Client: The target is a DUF4145 domain-containing protein from Butyricicoccus, possibly just one domain of it: MMQELQIFFQSVQLEQYRTELVCCNRFSEQYGLSLSEAQMEQLAVRHIEALRASGRVEFGTGVLEKLVHAFCDSPYLVQENYADTLTKLQELFYHLKTDCMERVSDDELVEAMQLIYNEAVHGDLTGLMDADRDTIYRIVRTGSLCSTLWEQESTGWNDE

The starting minibinder is: SIQRKVYFLYDRYENEGMGPSELADELEEIMEEAEEKIEEGDEYYQIVYDFLLKIYEYIEARI

Folding the sequences together gives this model.
């Protein structure tokens, strides 16, 4: 019963994410981006694993859809890196959400991530991973990159 | 939150000797909370309710 229930629970989650990702493909195709069925399955499994590692349960429409809608028009996304980038973005989302002490909404965090990804680090996920919470808070509050703070990061904030 | 309640309920079932009937009863209580949110106009909780119902029906069929 216990092992069978866990397998069944996981299968229900996977089906919900596959359905969500199929709908996301209808949106992303206008930008030349789509996930294959195998890529959808792999992304859904990685998302479930990230949720479990962070002690969370999500019920379908969630972070994956928000990331697709926020990132698909990026000049740094191409078909060859789309699935891998989405996988990394959703894992990074939970890291940043925790680092911001749950003080930003999901929509606010996704918007901040998109702005940094496109405007500051030009598609470099390592640079996005290094964004600190004060930078994220300021972006959320102002709706734009803080030029002074970002200039310090861009010139290699090396004294730290 | 319902997300945390479901997480902890599943953990208790695995680790604290909760029977399948007790699990189904507690799941039903969480589903009622989701219904209240649906009645308040939050359509997200229809997705939550439908998910939990599948788990509930799976359990009931095997009791």
């Amino acid at each position: 019963m216990m092992q069978e229930l866990q397998i069944f629970f996981q299968s229900v989650q996977l089906e919900q994410y596959r359905t969500e990702l199929v709908c996301c493909n209808r949106f992303s195709e206008q930008y030349g981006l789509s996930l294959s069925e195998a890529q959808m399955e792999q992304l859904a499994v990685r998302h479930i694993e990230a949720l479990r590692a962070s002690g969370r349960v999500e019920f379908g429409t969630g972070v994956l859809e928000k990331l697709v809608h926020a990132f698909c028009d990026s000049p740094y996304l191409v078909q060859e890196n789309y699935a891998d980038t989405l996988t990394k973005l959703q894992e990074l989302f939970y890291h940043l959400k925790t680092d911001c002490m749950e003080r930003v909404s999901d929509d606010e965090l996704v918007e901040a991530m998109q702005l940094i990804y496109n405007e500051a680090v030009h598609g470099d996920l390592t640079g996005l991973m290094d964004a600190d919470r004060d930078t994220i808070y300021r972006i959320v509050r102002t709706g734009s990159l803080c030029s002074t703070l970002w200039e310090q990061e861009s010139t290699g904030w090396n004294d730290e | 939150s319902i997300q945390r309640k479901v997480y902890f309920l599943y953990d208790r079932y695995e680790n604290e000797g909760m029977g399948p009937s007790e699990l189904a009863d507690e799941l039903e209580e969480i589903m009622e909370e989701a219904e209240e949110k649906i009645e308040e106009g939050d359509e997200y909780y229809q997705i939550v309710y439908d998910f939990l119902l599948k788990i509930y029906e799976y359990i009931e069929a095997r009791i």

Consultant: Every structure and every change in binding I describe is a computed prediction, with no measurement behind it.

Client: How does L23K/I47V/R62Q alter the interaction between binder and target?

Consultant: The predicted interaction is about the same, so the starting design remains the parent sequence. In the binder's second helix, L23 only grazes target L5, and lysine makes no lasting contact. In the third, V47 still brushes target F59 and G60 but no longer reaches Q16 or T61, and Q62 gives up arginine's contact with target M1. Binder V6 and Y10 meanwhile settle against target F9, which may offset those losses.

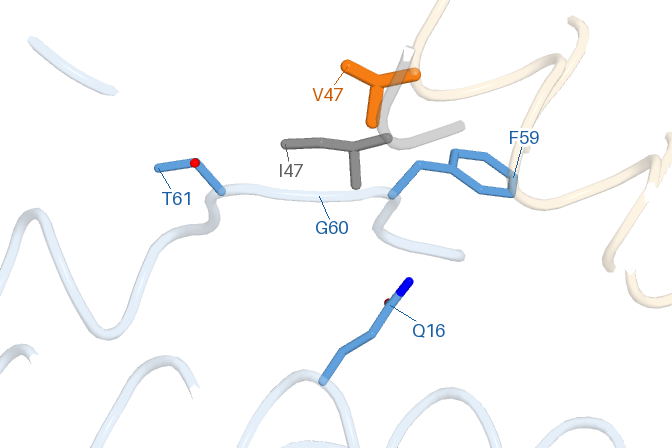
I47V near target Q16, F59, G60 and T61, with the old side chain gray, the new one orange and target residues blue. Throughout, dashed lines are the polar contacts of just the one model drawn; some don't hold up in repeat predictions, and the text doesn't count them.

Client: If you tried F51H/L52Y/I55L, what would you anticipate for binding?

Consultant: A predicted decline, with no reliable bound arrangement. In the parent's third helix, F51 nestles among target F9, V12, Q13, Q16 and F59, I55 lies against F8, F9 and V12, and L52 skims F59. A polar histidine may suit this largely oily patch poorly, though the other two mutations could share the blame.

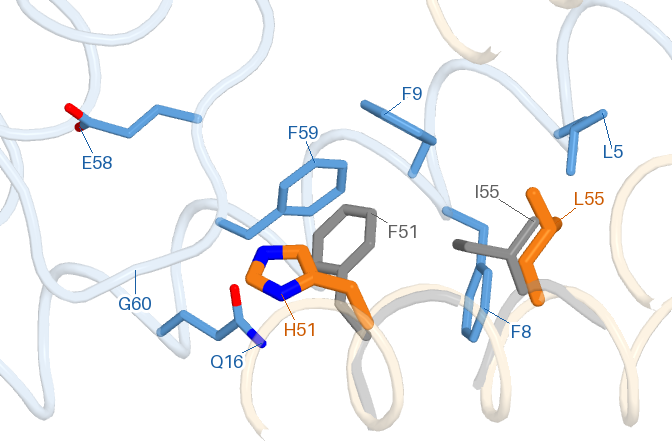
F51H and I55L laid onto the parent's pose, with target L5, F8, F9, Q16 and F59.

Client: Does I47S/V48T/F51W make the binder less effective?

Consultant: Yes, it is predicted to be less effective, and its placement is uncertain. Binder V48 and F51 both rest on target F59 in the parent, with I47 at the fringe. Serine and threonine bring hydroxyls toward that ring, while tryptophan needs more room than phenylalanine. Any of these could be the cost.

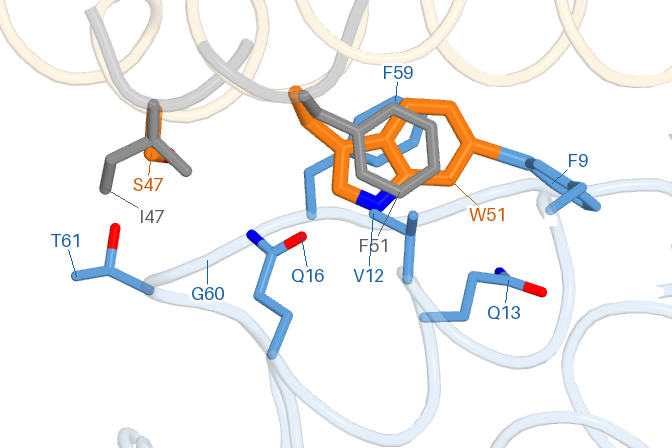
F51W and I47S with target F9, V12, Q13, Q16 and F59.

Client: What does V48Y alone do to the interaction?

Consultant: It diminishes the predicted interaction and leaves no convincing pose. Binder V48 already touches target F59, so I infer that a large tyrosine has too little space there.

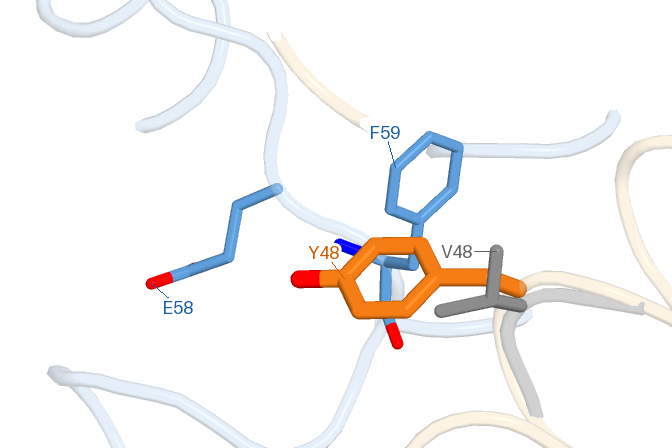
V48Y laid onto the parent's pose, beside target E58 and F59.

Client: What would you expect from Y7W?

Consultant: Essentially no change in predicted binding, so the parent sequence stays. Y7, in the binder's first helix, lies against G55 and V57 of a target loop. Tryptophan covers the same residues, so its larger ring finds no new partner.

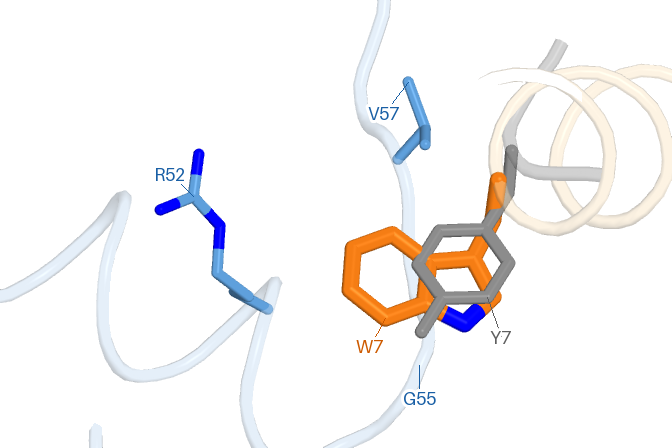
Y7W beside target R52, G55 and V57.

Client: Is the binder less effective with Y7V/K54L?

Consultant: No, it comes out about equally effective in the prediction, though the pose is doubtful, and neither mutation is kept. Valine removes the binder ring that lies on target G55 and V57, and leucine replaces a third-helix lysine that touches target V12. Without a dependable structure, I can't explain the unchanged result.

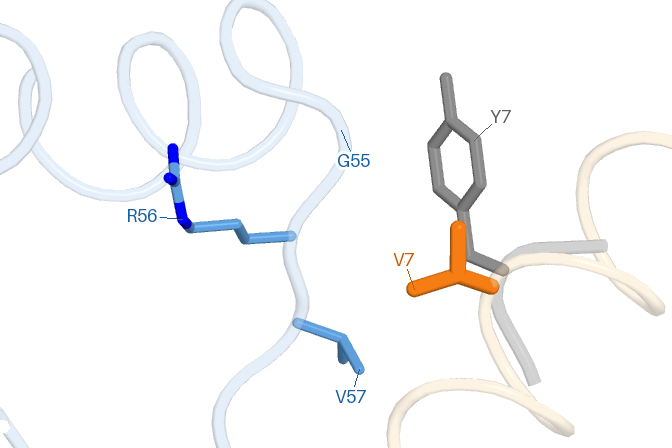
Y7V beside target G55, R56 and V57.

Client: How does Q3D/R62N affect the interaction?

Consultant: The predicted interaction is enhanced, and this mutant becomes the parent sequence. Near the binder's N-terminus, Q3 touches target V57 and F59, whereas D3 keeps only V57. At the other end, N62 hardly reaches target M1, which the arginine leans on. However, binder I63 now meets M1, and Y10 meets target F9. The shorter side chains may let the helices seat differently, but I can't credit either one separately.

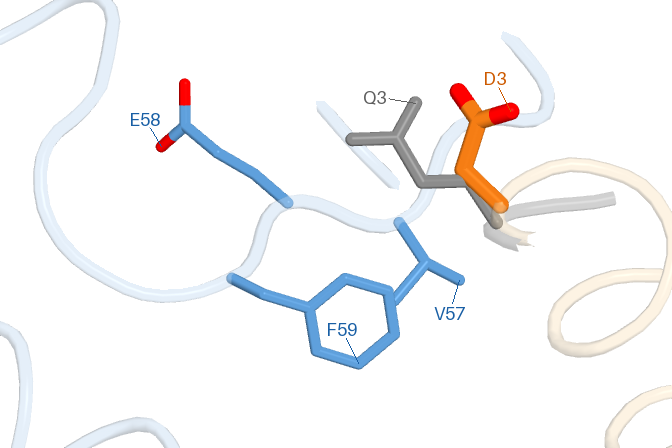
Q3D beside target V57, E58 and F59.

Client: If you tried Y10W/Y58V, what would you anticipate?

Consultant: A decline in predicted binding, with no trustworthy pose. In the parent, Y10 of the binder's first helix rests on target Q6 and F9, and Y58 of the third spreads over target E4, L5 and F8. One side chain grows and the other shrinks, and this mutant alone can't tell us which matters.

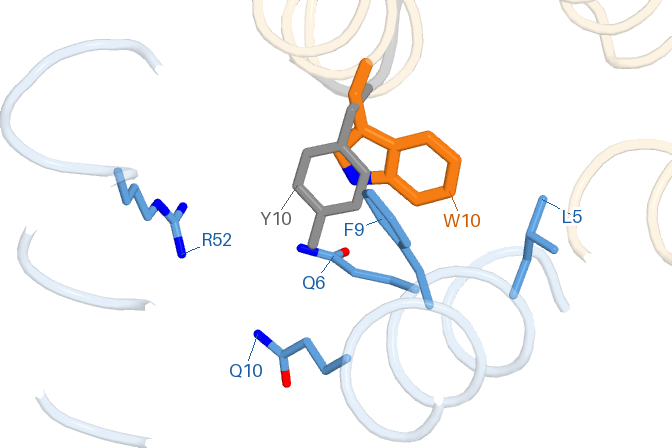
Y10W with target L5, Q6, F9, Q10 and R52.

Client: Does Y10H/Y44Q render the binder less effective?

Consultant: Yes, the prediction is weaker binding and an unresolved placement. Binder Y10 covers target Q6 and F9, and Y44, in the third helix, lies on target F59. Both replacements are smaller and more polar, so each probably shields its target phenylalanine less well.

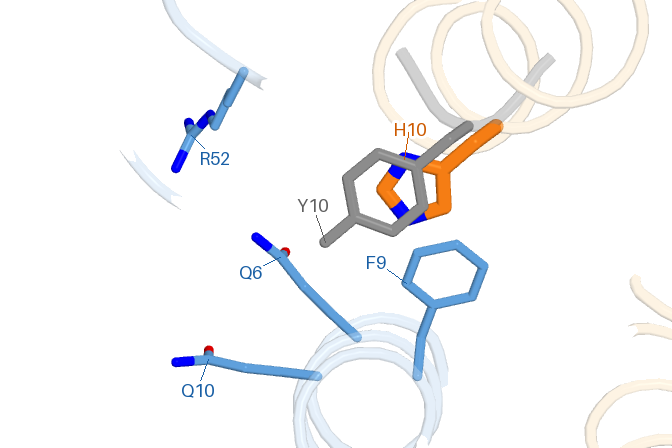
Y10H with target Q6, F9, Q10 and R52.

Client: How does Y10W by itself alter the interaction?

Consultant: It greatly enhances the predicted interaction, giving a new parent sequence. Tryptophan keeps the tyrosine's contacts with target Q6 and F9 and adds L5, so its broader ring seems to cover this helix face better. Binder D3 also gains target F59, while I63 leaves target M1. This points to Y58V as the problem in the earlier pair, presumably because valine can't span the surface that a ring does.

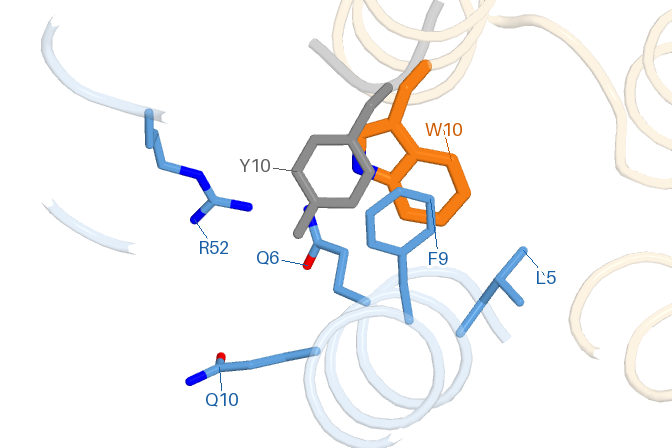
Y10W on its own, with target L5, Q6, F9, Q10 and R52.

Client: What outcome would you anticipate for Y13G/I47R?

Consultant: A steep predicted decline. Binder Y13, in the first helix, lies on target M2 and L5, while glycine scarcely reaches M2 and tends to destabilize helices. R47 trades isoleucine's contact with target F59 for salt bridges to target E20 and E65 and a backbone hydrogen bond with Q16. Those look attractive, but exposed charge pairs often gain little over being in water, and here they apparently can't make up for the lost packing.

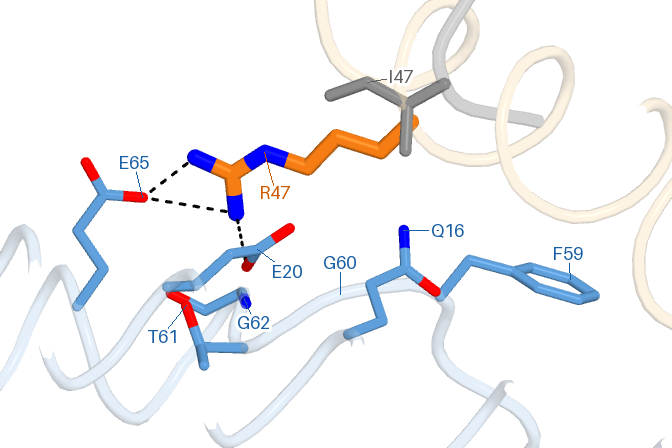
I47R with target Q16, E20, F59 and E65.

Client: Does E14R/L23R/N62Q make the binder less effective?

Consultant: Yes, far less effective by prediction, with no credible pose. Binder E14, in the first helix, hydrogen-bonds to target Q6, whereas L23 and N62 only graze target L5 and M1. Reversing the charge at 14 could break that bond and repel the target's nearby R52. An arginine at 23 might also disturb the binder's own fold.

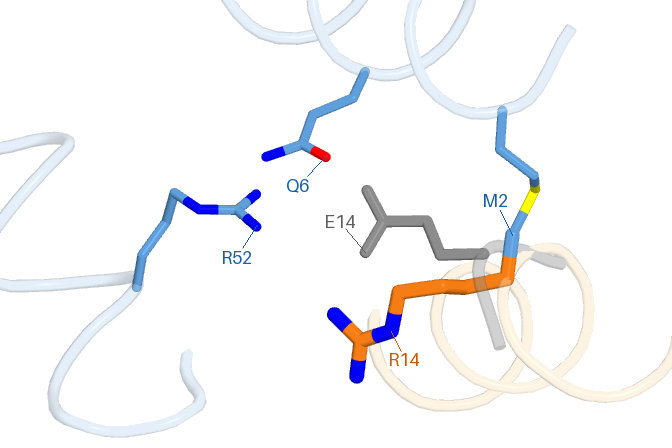
E14R with target M2, Q6 and R52.

Client: What does L23F/F51Y do to the interaction?

Consultant: The predicted interaction is sharply diminished, and the binder has no settled position. Tyrosine adds a hydroxyl where binder F51 fits among target F9, V12, Q13, Q16 and F59, and burying it without a partner would be costly. But L23 has little target contact, and a bulkier phenylalanine there could crowd the binder's own helices, so the cause stays open.

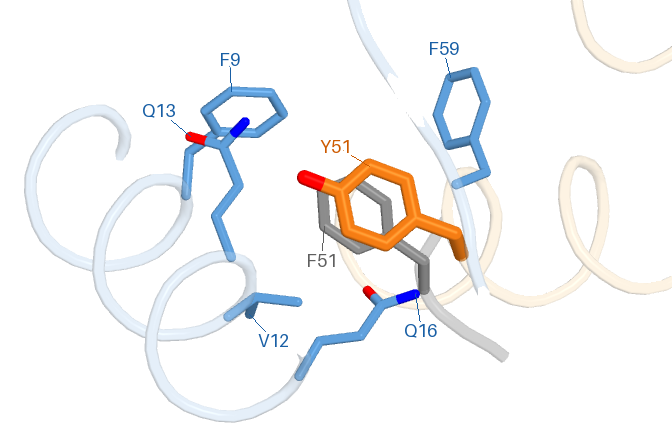
F51Y with target F9, V12, Q13, Q16 and F59.

Client: If you tried I47A/V48A, what would you expect?

Consultant: A predicted improvement, and both alanines enter the parent sequence. Binder positions 47 and 48 touch target F59 before and after, so the contacts alone don't explain it. Alanine favors helices more than these branched residues do, and may let F59 sit closer. That would fit the poor result with tyrosine at 48.

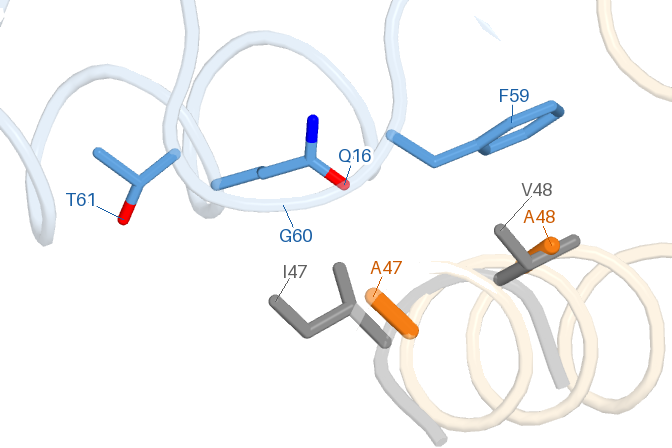
I47A and V48A with target Q16, F59, G60 and T61.

Client: Is the binder less effective with Y7W/D11F/Y58F?

Consultant: No, it is predicted to be more effective, and all three are carried forward. Binder W7 keeps the tyrosine's contacts with target R52, G55 and V57 but drops R56. Position 11, in the first helix, makes no lasting target contact with either side chain. F58 holds target L5 and F8 and adds E4. Elsewhere, binder Y13 gains a hydrogen bond to the backbone of target M2, and K54 leaves target V12. Y7W alone was neutral in the starting design, which hints at the other two, but the credit can't be assigned.

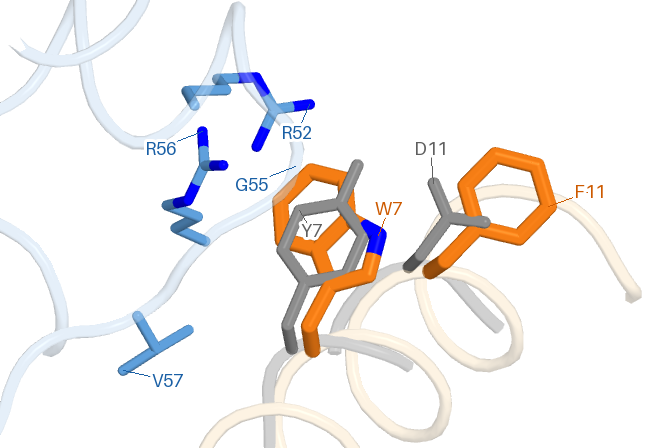
Y7W and D11F with target R52, G55, R56 and V57.

Client: How does I2L/Y44I alter the interaction?

Consultant: It greatly diminishes the predicted interaction. Binder position 2 only skims target F59, whether it is isoleucine or leucine. Y44 lies against F59, and isoleucine there loses steady contact with the target. Removing that ring is the likelier cause, in keeping with the decline of the mutant containing Y44Q.

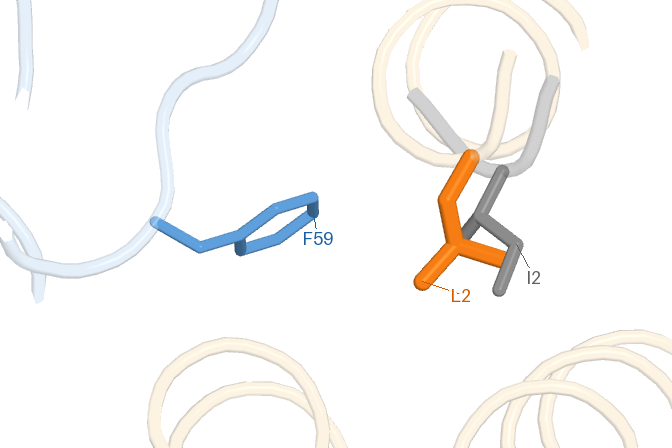
I2L beside target F59.

Client: What would you anticipate from A47V/A48E?

Consultant: A large predicted decline, with no dependable pose. Both binder alanines sit against target F59. Valine at 47 was tolerated in an earlier mutant, so I suspect the glutamate, which brings bulk and charge into a tight, nonpolar spot.

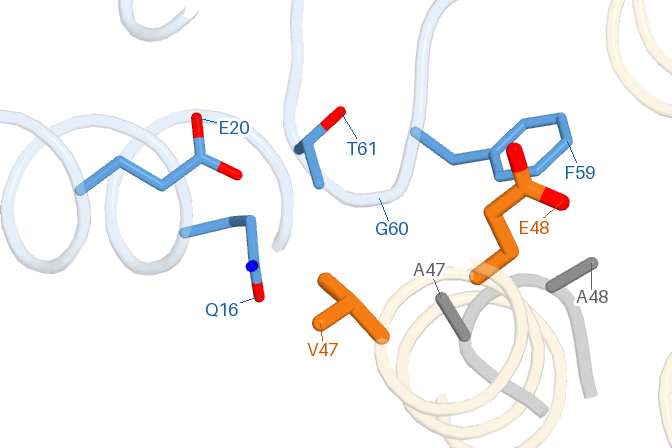
A47V and A48E with target Q16, E20, F59, G60 and T61.

Client: Which design is best overall?

Consultant: The one carrying Q3D/Y7W/Y10W/D11F/I47A/V48A/Y58F/R62N. It is predicted to bind far better than the starting design, and its interface is modelled with confidence: SIDRKVWFLWFRYENEGMGPSELADELEEIMEEAEEKIEEGDEYYQAAYDFLLKIYEFIEANI

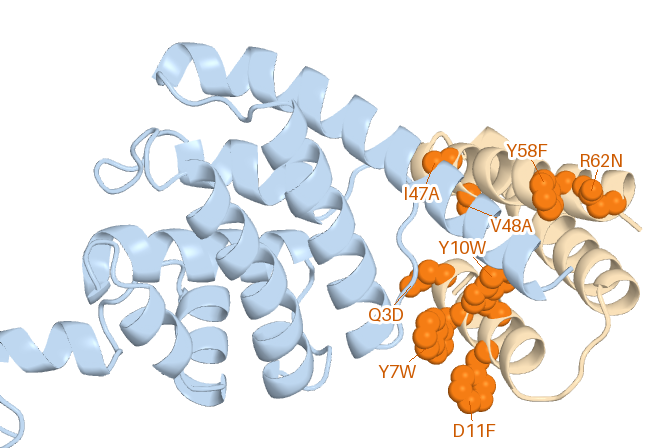
The final complex, with the target pale blue, the binder pale orange and side chains that differ from the start as orange spheres.

Client: What does this target want from a binder?

Consultant: The predictions favor nonpolar cover for two neighboring features. One is the target helix bearing L5, F8, F9 and V12. There they favor tryptophan at binder position 10, the clearest single gain, along with rings at 13 and 58, phenylalanine at 51 and isoleucines at 55 and 59. The other is target F59 in the loop, best met by tyrosine at binder 44 and small alanines at 47 and 48, with D3, V6 and F51 completing the surround.

The edges take more varied chemistry. Binder position 7 accepts tyrosine or tryptophan against target G55 and V57. In the final model, binder E14 pairs with target Q6 and R52, and E43 hydrogen-bonds to target T61.

The predictions disfavor bulk at binder 48 and shrinking the ring at 58. On the evidence of combined mutations only, they also argue against replacing F51, removing the rings at 13 or 44, reversing the charge at 14, and giving up nonpolar packing for exposed salt bridges.